Reshaping a minibinder against a plant ABC transporter

The starting design is a 92-residue minibinder aimed at ABC transporter A family member 2 from Pentapetalae, possibly at just one domain of it. All structures and binding outcomes here come from computation, and none has been measured.

Target sequence: MFAFDILWDALSGQEHLHLFASVKGLPPASITSIAEKSLAEVRLTEAAKMRAGSYSGGMKRRLRVAIALIGDPKLVILDEPTTGMDPITRRHVWDIINNAKKGRVIVLTTHSMEEADILSDRIGIMA

Starting binder: GERYVRMRVSVKEVGGTPVVVITVEAENPDDEDLERFARELKELLLRLIRFAFRNGLTAVIIIYRKVEDPDLDEVIEEVLRSVLRDVLREFQ

Here is the predicted structure of the unmutated complex.
């Protein structure tokens, strides 16, 4: 699932993850706990019931990352996951991606030299 | 006036994870340049993903767009969608 899917402004972050978990065919009994875990992984727990139309640009991008990760796919594709973010928020999203990479292939696009230059990973993306 | 689309591939290991950086450079590409690039990018991505899956590897692949070009951006998006479809069909 691509992280650039359209978000529905009237739905909360929690409602989005319920929807996409259902579309992915996850067991109905598991959907609530999976949605809560997914929001926690992208640090949206406190905003879970807030409508996505009220989310900041950074919150919307984090929600899209959670949507892309739902169901633990082995291939995750993220289109410009940090574009337009301040440096602190961008770092936070990269940490989320880094924590989510285990056991899978992540493909991402960027026009940001910071993201492309993995040598700033001497700052320790997970290492 | 030059016209091209070019990929450069850099491979490194970060914290035990293979990281592949595909740098895409372009100037005034025409449809033939874009079509060749699309085929080359798709072939490269499928090779990398298949290798990682068959060997149980965590991998990060970064496609760095050095230039802003709407036609190039659209082609990359189409390639990524095509790769996802092929991988899902092959690996479910």
């Amino acid at each position: 699932m691509f992280a650039f899917d359209i978000l529905w402004d009237a739905l909360s972050g929690q409602e989005h993850l319920h929807l996409f978990a259902s579309v992915k065919g996850l067991p109905p009994a598991s959907i609530t706990s999976i949605a809560e875990k997914s929001l926690a992984e992208v640090r949206l727990t406190e905003a879970a019931k807030m409508r996505a139309g009220s989310y900041s640009g950074g919150m919307k991008r984090r929600l899209r990352v959670a949507i892309a990760l739902i169901g633990d796919p082995k291939l995750v594709i993220l289109d410009e996951p940090t574009t337009g973010m301040d440096p602190i928020t961008r770092r936070h999203v990269w940490d989320i991606i880094n924590n989510a990479k285990k056991g899978r292939v992540i493909v991402l696009t960027t026009h940001s030299m910071e993201e492309a230059d993995i040598l700033s990973d001497r700052i320790g993306i997970m290492a | 006036g030059e016209r091209y689309v070019r990929m450069r591939v850099s491979v490194k290991e970060v914290g035990g994870t293979p990281v592949v950086v595909i740098t895409v450079e372009a100037e005034n590409p025409d449809d033939e340049d874009l079509e060749r690039f699309a085929r080359e990018l798709k072939e490269l991505l499928l090779r990398l993903i298949r290798f990682a899956f068959r060997n149980g590897l965590t991998a990060v692949i970064i496609i760095y767009r050095k230039v802003e070009d709407p036609d190039l951006d659209e082609v990359i998006e189409e390639v990524l969608r095509s790769v996802l479809r092929d991988v899902l069909r092959e690996f479910q």

The binder's third strand, T58 to R65, lies alongside the target's R104 to T110, joined by backbone hydrogen bonds. Its first helix sets I49 and F53 against the target's L75, while its second covers the target's F2, F4, L75 and I77. Every replacement is made in the binder and compared with the baseline, the best design so far.

1. The first trial pairs E68R with E77R. Loop residue E68 has no steady target contact, and E77, in the second helix, rests on the target's F4. The pair is predicted to be tolerated. R68 hydrogen-bonds to the target's H111 and R77 forms a salt bridge with its D79, but these gains may only offset the lost F4 contact. Neither is kept.

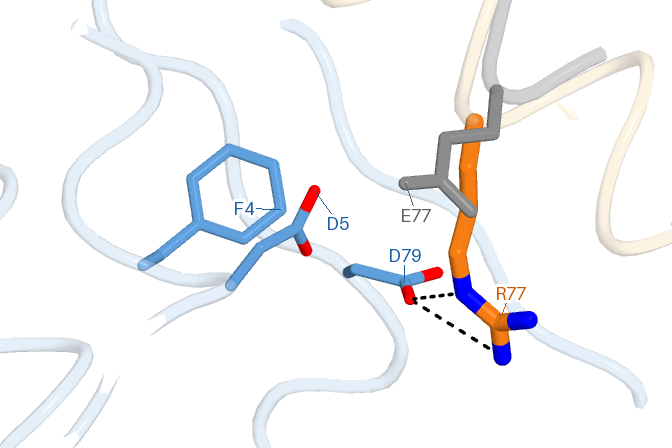
E77R near the target's F4, D5 and D79, with the old side chain gray, the new one orange and target residues blue. Dashes in these pictures mark polar contacts in a single prediction; a bond that most other predictions lack is treated as absent in the text.

2. A52L enlarges a first-helix residue that grazes the target's V105, and R81K alters a second-helix residue lying on its F2 and F4. Predicted affinity hardly moves, so the baseline stays. L52 packs against V105, whereas K81 only brushes F4 and the binder's A59 loses its backbone bond to the target's R104. Gains and losses plausibly cancel.

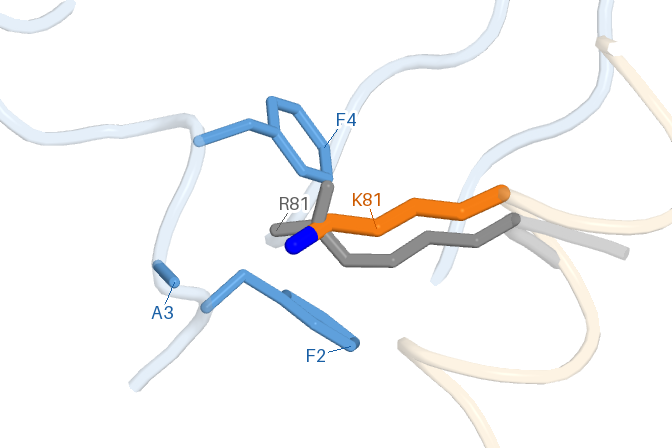
R81K beside the target's F2, A3 and F4.

3. E77W and V87D change second-helix residues that touch the target's F4 and L75, respectively. Together they are predicted to be tolerated, and are set aside. W77 spreads over the target's F2 and F4 and hydrogen-bonds to its D79, while D87 all but leaves L75. Broader aromatic packing may compensate for putting a charge beside a leucine.

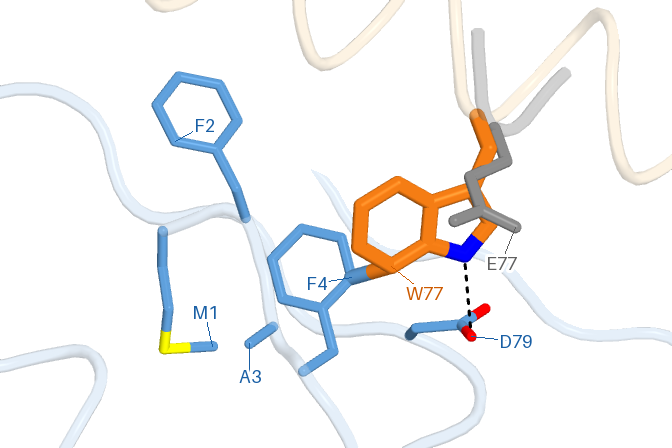
E77W with the target's M1 to F4 and D79.

4. Next come F53W and I63K. F53 sits on the target's K74, L75 and V105; I63, in the third strand, bonds to the backbone of its L108 and T110 and packs against T109. The combination is predicted to be severely damaging and is dropped. The variant has no reliable pose from which to read contacts. Burying a lysine in the paired strand could be costly, as could the bulkier tryptophan.

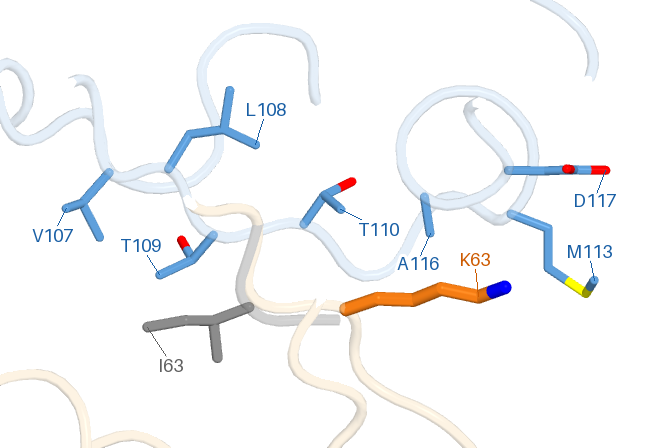
I63K, laid onto the earlier design's pose, with the target's V107 to T110, M113, A116 and D117.

5. G15H changes a loop residue with no lasting target contact, and R81Y replaces the arginine on the target's F2 and F4. With predicted affinity about level, the baseline holds. H15 skims the target's G124, and Y81 keeps F4 and hydrogen-bonds to D5. Both it and the binder's L80 lose F2, so this looks like an even trade.

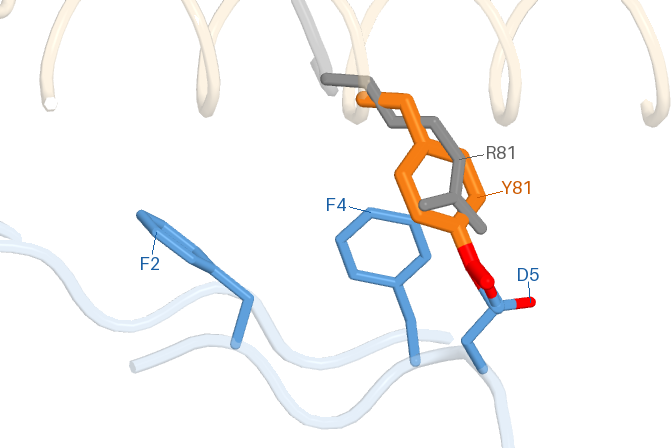
R81Y near the target's F2, F4 and D5.

6. E77R now appears alone, replacing the glutamate on the target's F4. It is predicted to be tolerated and is not adopted. R77 retains F4 and makes a salt bridge with the target's D79. Even with F4 retained there is no benefit, perhaps because water competes for the charged groups.

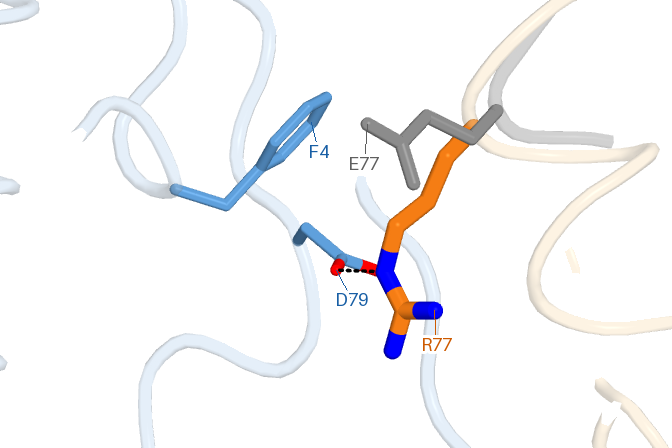
E77R with the target's F4 and D79.

7. A59M lengthens a third-strand residue whose backbone bonds to the target's R104 and I106. Predicted affinity is essentially unchanged, as is the baseline. M59 makes the same bonds and adds no steady packing, which probably explains the flat result.

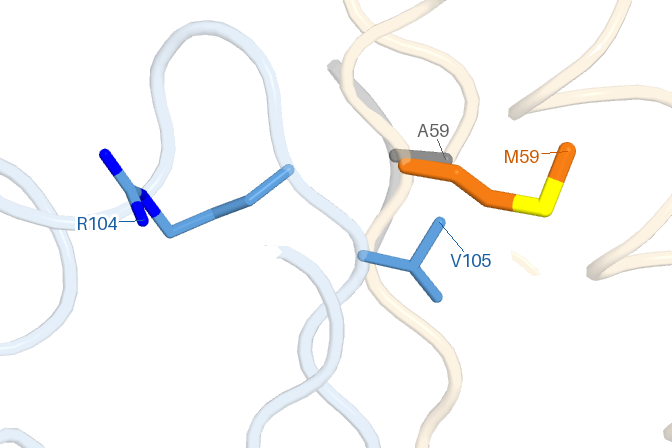
A59M beside the target's R104 and V105.

8. V19A and I61V each shorten a strand residue. V19 has no steady target contact, while I61 bonds to the backbone of the target's I106 and L108 and packs on V107. Predicted affinity is lower, and the pair is discarded. V61 keeps those contacts and A19 has none, though the binder's Y64 loses the target's A116, and its E77 loses F4. Smaller side chains may loosen the binder's core or the interface, but neither replacement can be singled out.

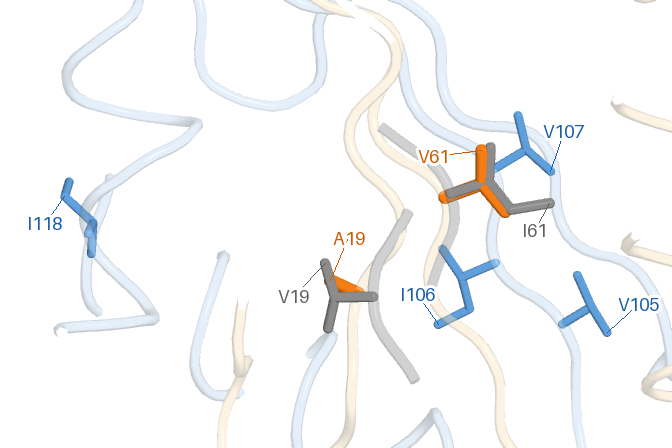
I61V and V19A with the target's V105, I106, V107 and I118.

9. L57I alters a loop residue that only grazes the target's R104 and V105. The model predicts that it is tolerated, and the baseline stands. I57 is equally peripheral, so moving the side chain's branch point seems to matter little.

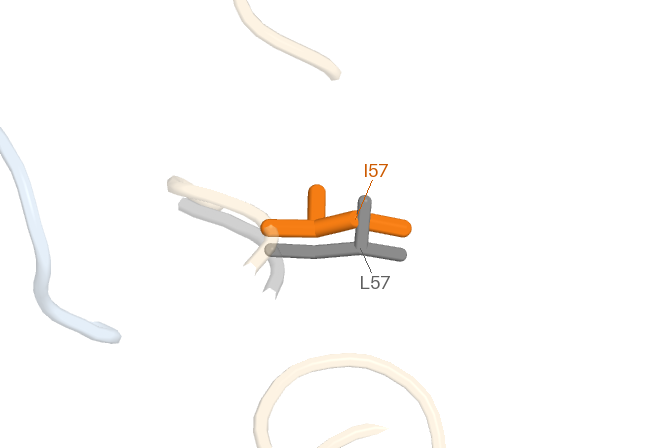
L57I, with no target residue close enough to draw.

10. P18I replaces a second-strand proline that makes no steady target contact. This is predicted to be advantageous, and it becomes the baseline. I18 has no steady contact either, but the binder's K12 gains a hydrogen bond to the backbone of the target's S120, and A59 settles against its V105. The effect is presumably indirect: isoleucine suits a strand and supplies the backbone NH that proline lacks, which may steady the binder's sheet.

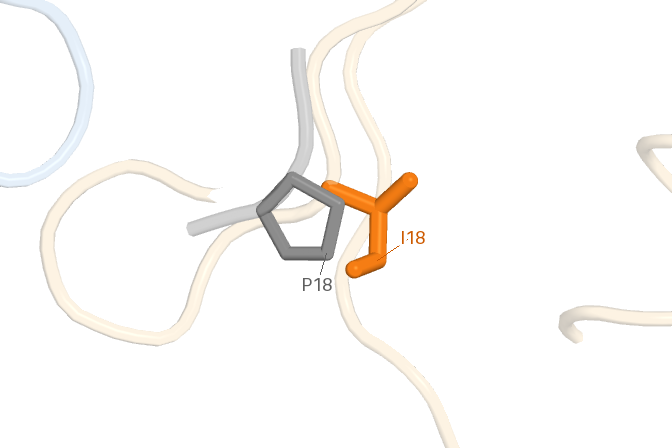
P18I, with no target residue near enough to show.

11. V21T adds a hydroxyl to a second-strand position that just brushes the target's S120. Predicted affinity stays much the same, and V21 remains. T21 also just brushes S120, while the binder's K12 lets go of that serine and V14 gains the target's R122. Threonine's valine-like shape probably keeps the disturbance small.

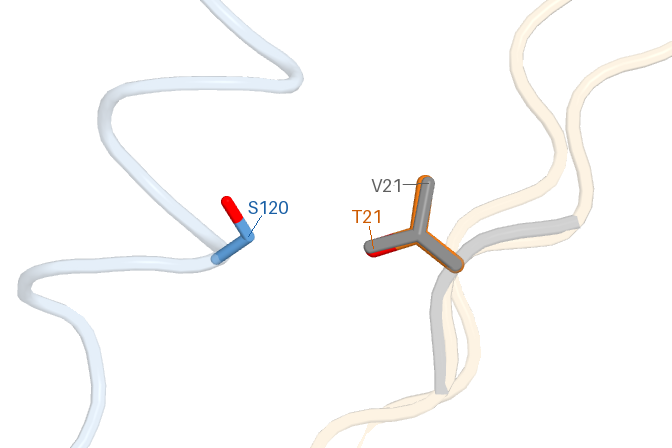
V21T near the target's S120.

12. T58D comes with E68R. T58 lies on the target's K101 and hydrogen-bonds to the G103 backbone; E68 skims its H111. Both together are predicted to be tolerated, and neither is retained. D58 preserves the G103 bond and touches K101 and K102, while R68 packs on H111. The lysines might welcome an acid, but no salt bridge appears, and the binder's K12 loses its S120 bond.

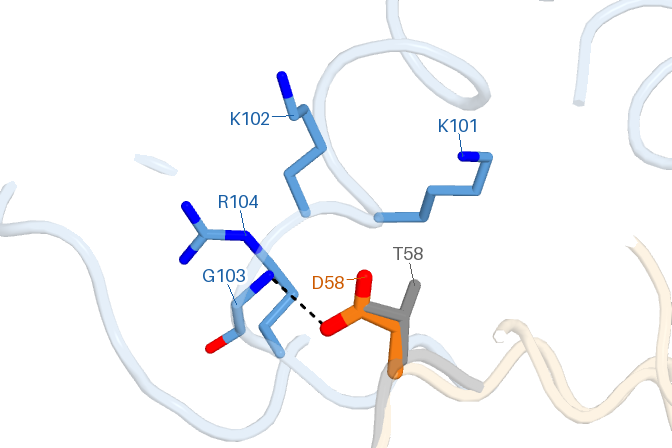
T58D with the target's K101 to R104.

13. L84M changes a second-helix residue nestled among the target's M1, F2, L75 and I77. No real shift in predicted affinity follows, so leucine stays. M84 holds all of these except M1, suggesting that a flexible hydrophobic side chain serves this greasy patch about equally well.

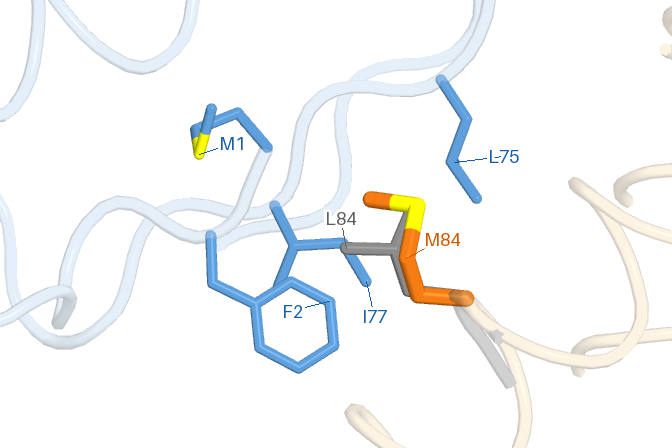
L84M among the target's M1, F2, L75 and I77.

14. E68Q removes the charge from the loop residue grazing the target's H111. It is predicted to be tolerated, leaving the baseline in place. Q68 packs on H111, as arginine did, again without benefit. This contact seems to be worth little.

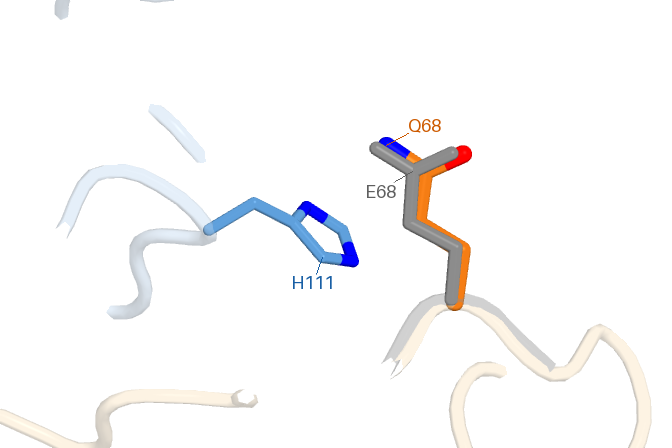
E68Q beside the target's H111.

15. A52I and A59W enlarge alanines near the target's V105. A52 grazes it, and A59 packs on it while bonding to the R104 and I106 backbone. Predicted affinity is far lower, and both are rejected. I52 packs on V105; W59 keeps the backbone bonds but loses that packing. Leucine at 52 and methionine at 59 were accepted separately, so the rigid indole, the β-branched isoleucine in a helix, or their combined bulk may be straining the fit.

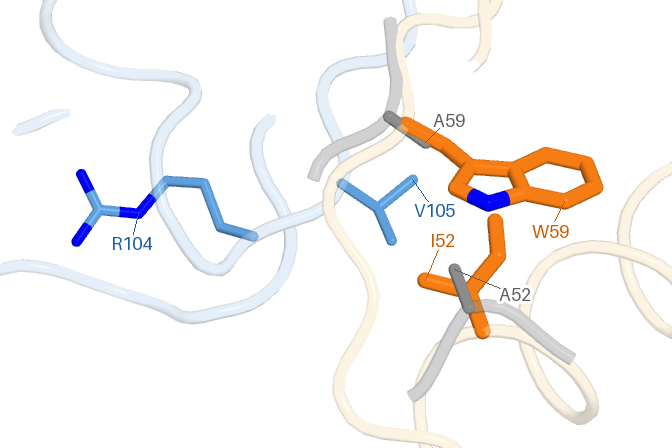
A59W and A52I near the target's R104 and V105.

16. This trial combines T58N and R65P. T58 contacts the target's K101 and G103, while R65, ending the third strand, forms a salt bridge with its E80 and a backbone bond with T110. The pair is predicted to be tolerated but is not taken up. N58 keeps the G103 bond and adds K102. P65 gives up both E80 and T110, yet it and the binder's D73 now engage the target's H111, possibly repaying the loss.

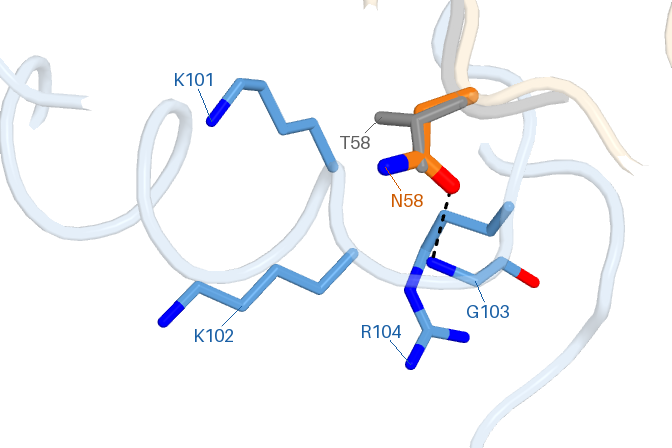
T58N with the target's K101 to R104.

17. K12N is tried with R85F. K12, in the first strand, bonds to the target's S120 backbone and pairs with its D121; R85, in the second helix, has no steady contact. Predicted affinity is comparable, and the baseline is unchanged. N12 loses its hold, while F85 reaches the target's F2 and the binder's R81 pairs with D79. Those gains may cover the loss.

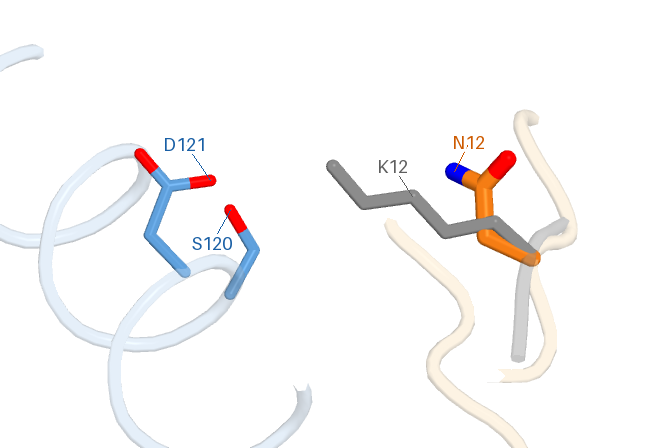
K12N near the target's S120 and D121.

18. A59M returns alongside R65V. A59 touches the target's R104, V105 and I106, and R65 its E80 and T110. Predicted affinity is higher, and both join the baseline. M59 keeps alanine's contacts. V65 surrenders the salt bridge but, unlike proline, preserves the T110 backbone bond while packing on the target's H111, to which the binder's D73 now hydrogen-bonds. Valine's preference for strands may help. A59M was neutral on the earlier baseline, but R65V is never tested alone, so the credit belongs to the pair.

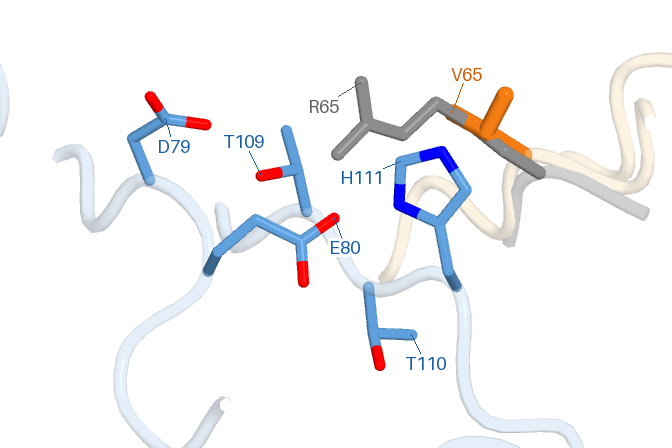
R65V with the target's D79, E80 and T109 to H111.

The best design carries P18I, A59M and R65V. Its predicted affinity is far higher than the starting design's, and its interface is modelled with confidence.

Final binder: GERYVRMRVSVKEVGGTIVVVITVEAENPDDEDLERFARELKELLLRLIRFAFRNGLTMVIIIYVKVEDPDLDEVIEEVLRSVLRDVLREFQ

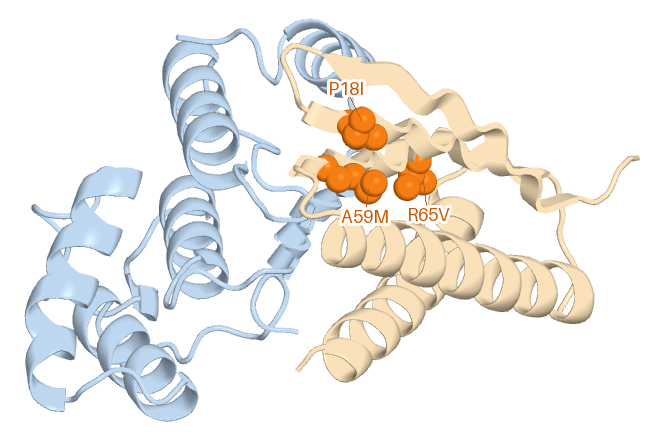
The final complex, with the target pale blue, the binder pale orange and side chains that differ from the start as orange spheres.

For this target, the predictions favor a binder strand that pairs with R104 to T110. Keep isoleucine at binder positions 61 to 63, against the target's V107, L108 and T109, and Y64 against its T110 to M113 and A116. Methionine at 59 with valine at 65 suits the strand's ends, and a strand-forming isoleucine at 18 appears to help from outside the interface.

Around that strand, the favored design has hydrophobic I49, F53, L84, L88 and F91 covering the target's L75 and I77, a small polar residue at 58 for its G103 backbone, and D73 at its H111. Binder positions 68, 77 and 81 accept varied chemistry, with little predicted reward for added polar contacts. The combinations to avoid put lysine at 63 with tryptophan at 53, crowd 52 and 59 with isoleucine and tryptophan, or trim 19 and 61 together.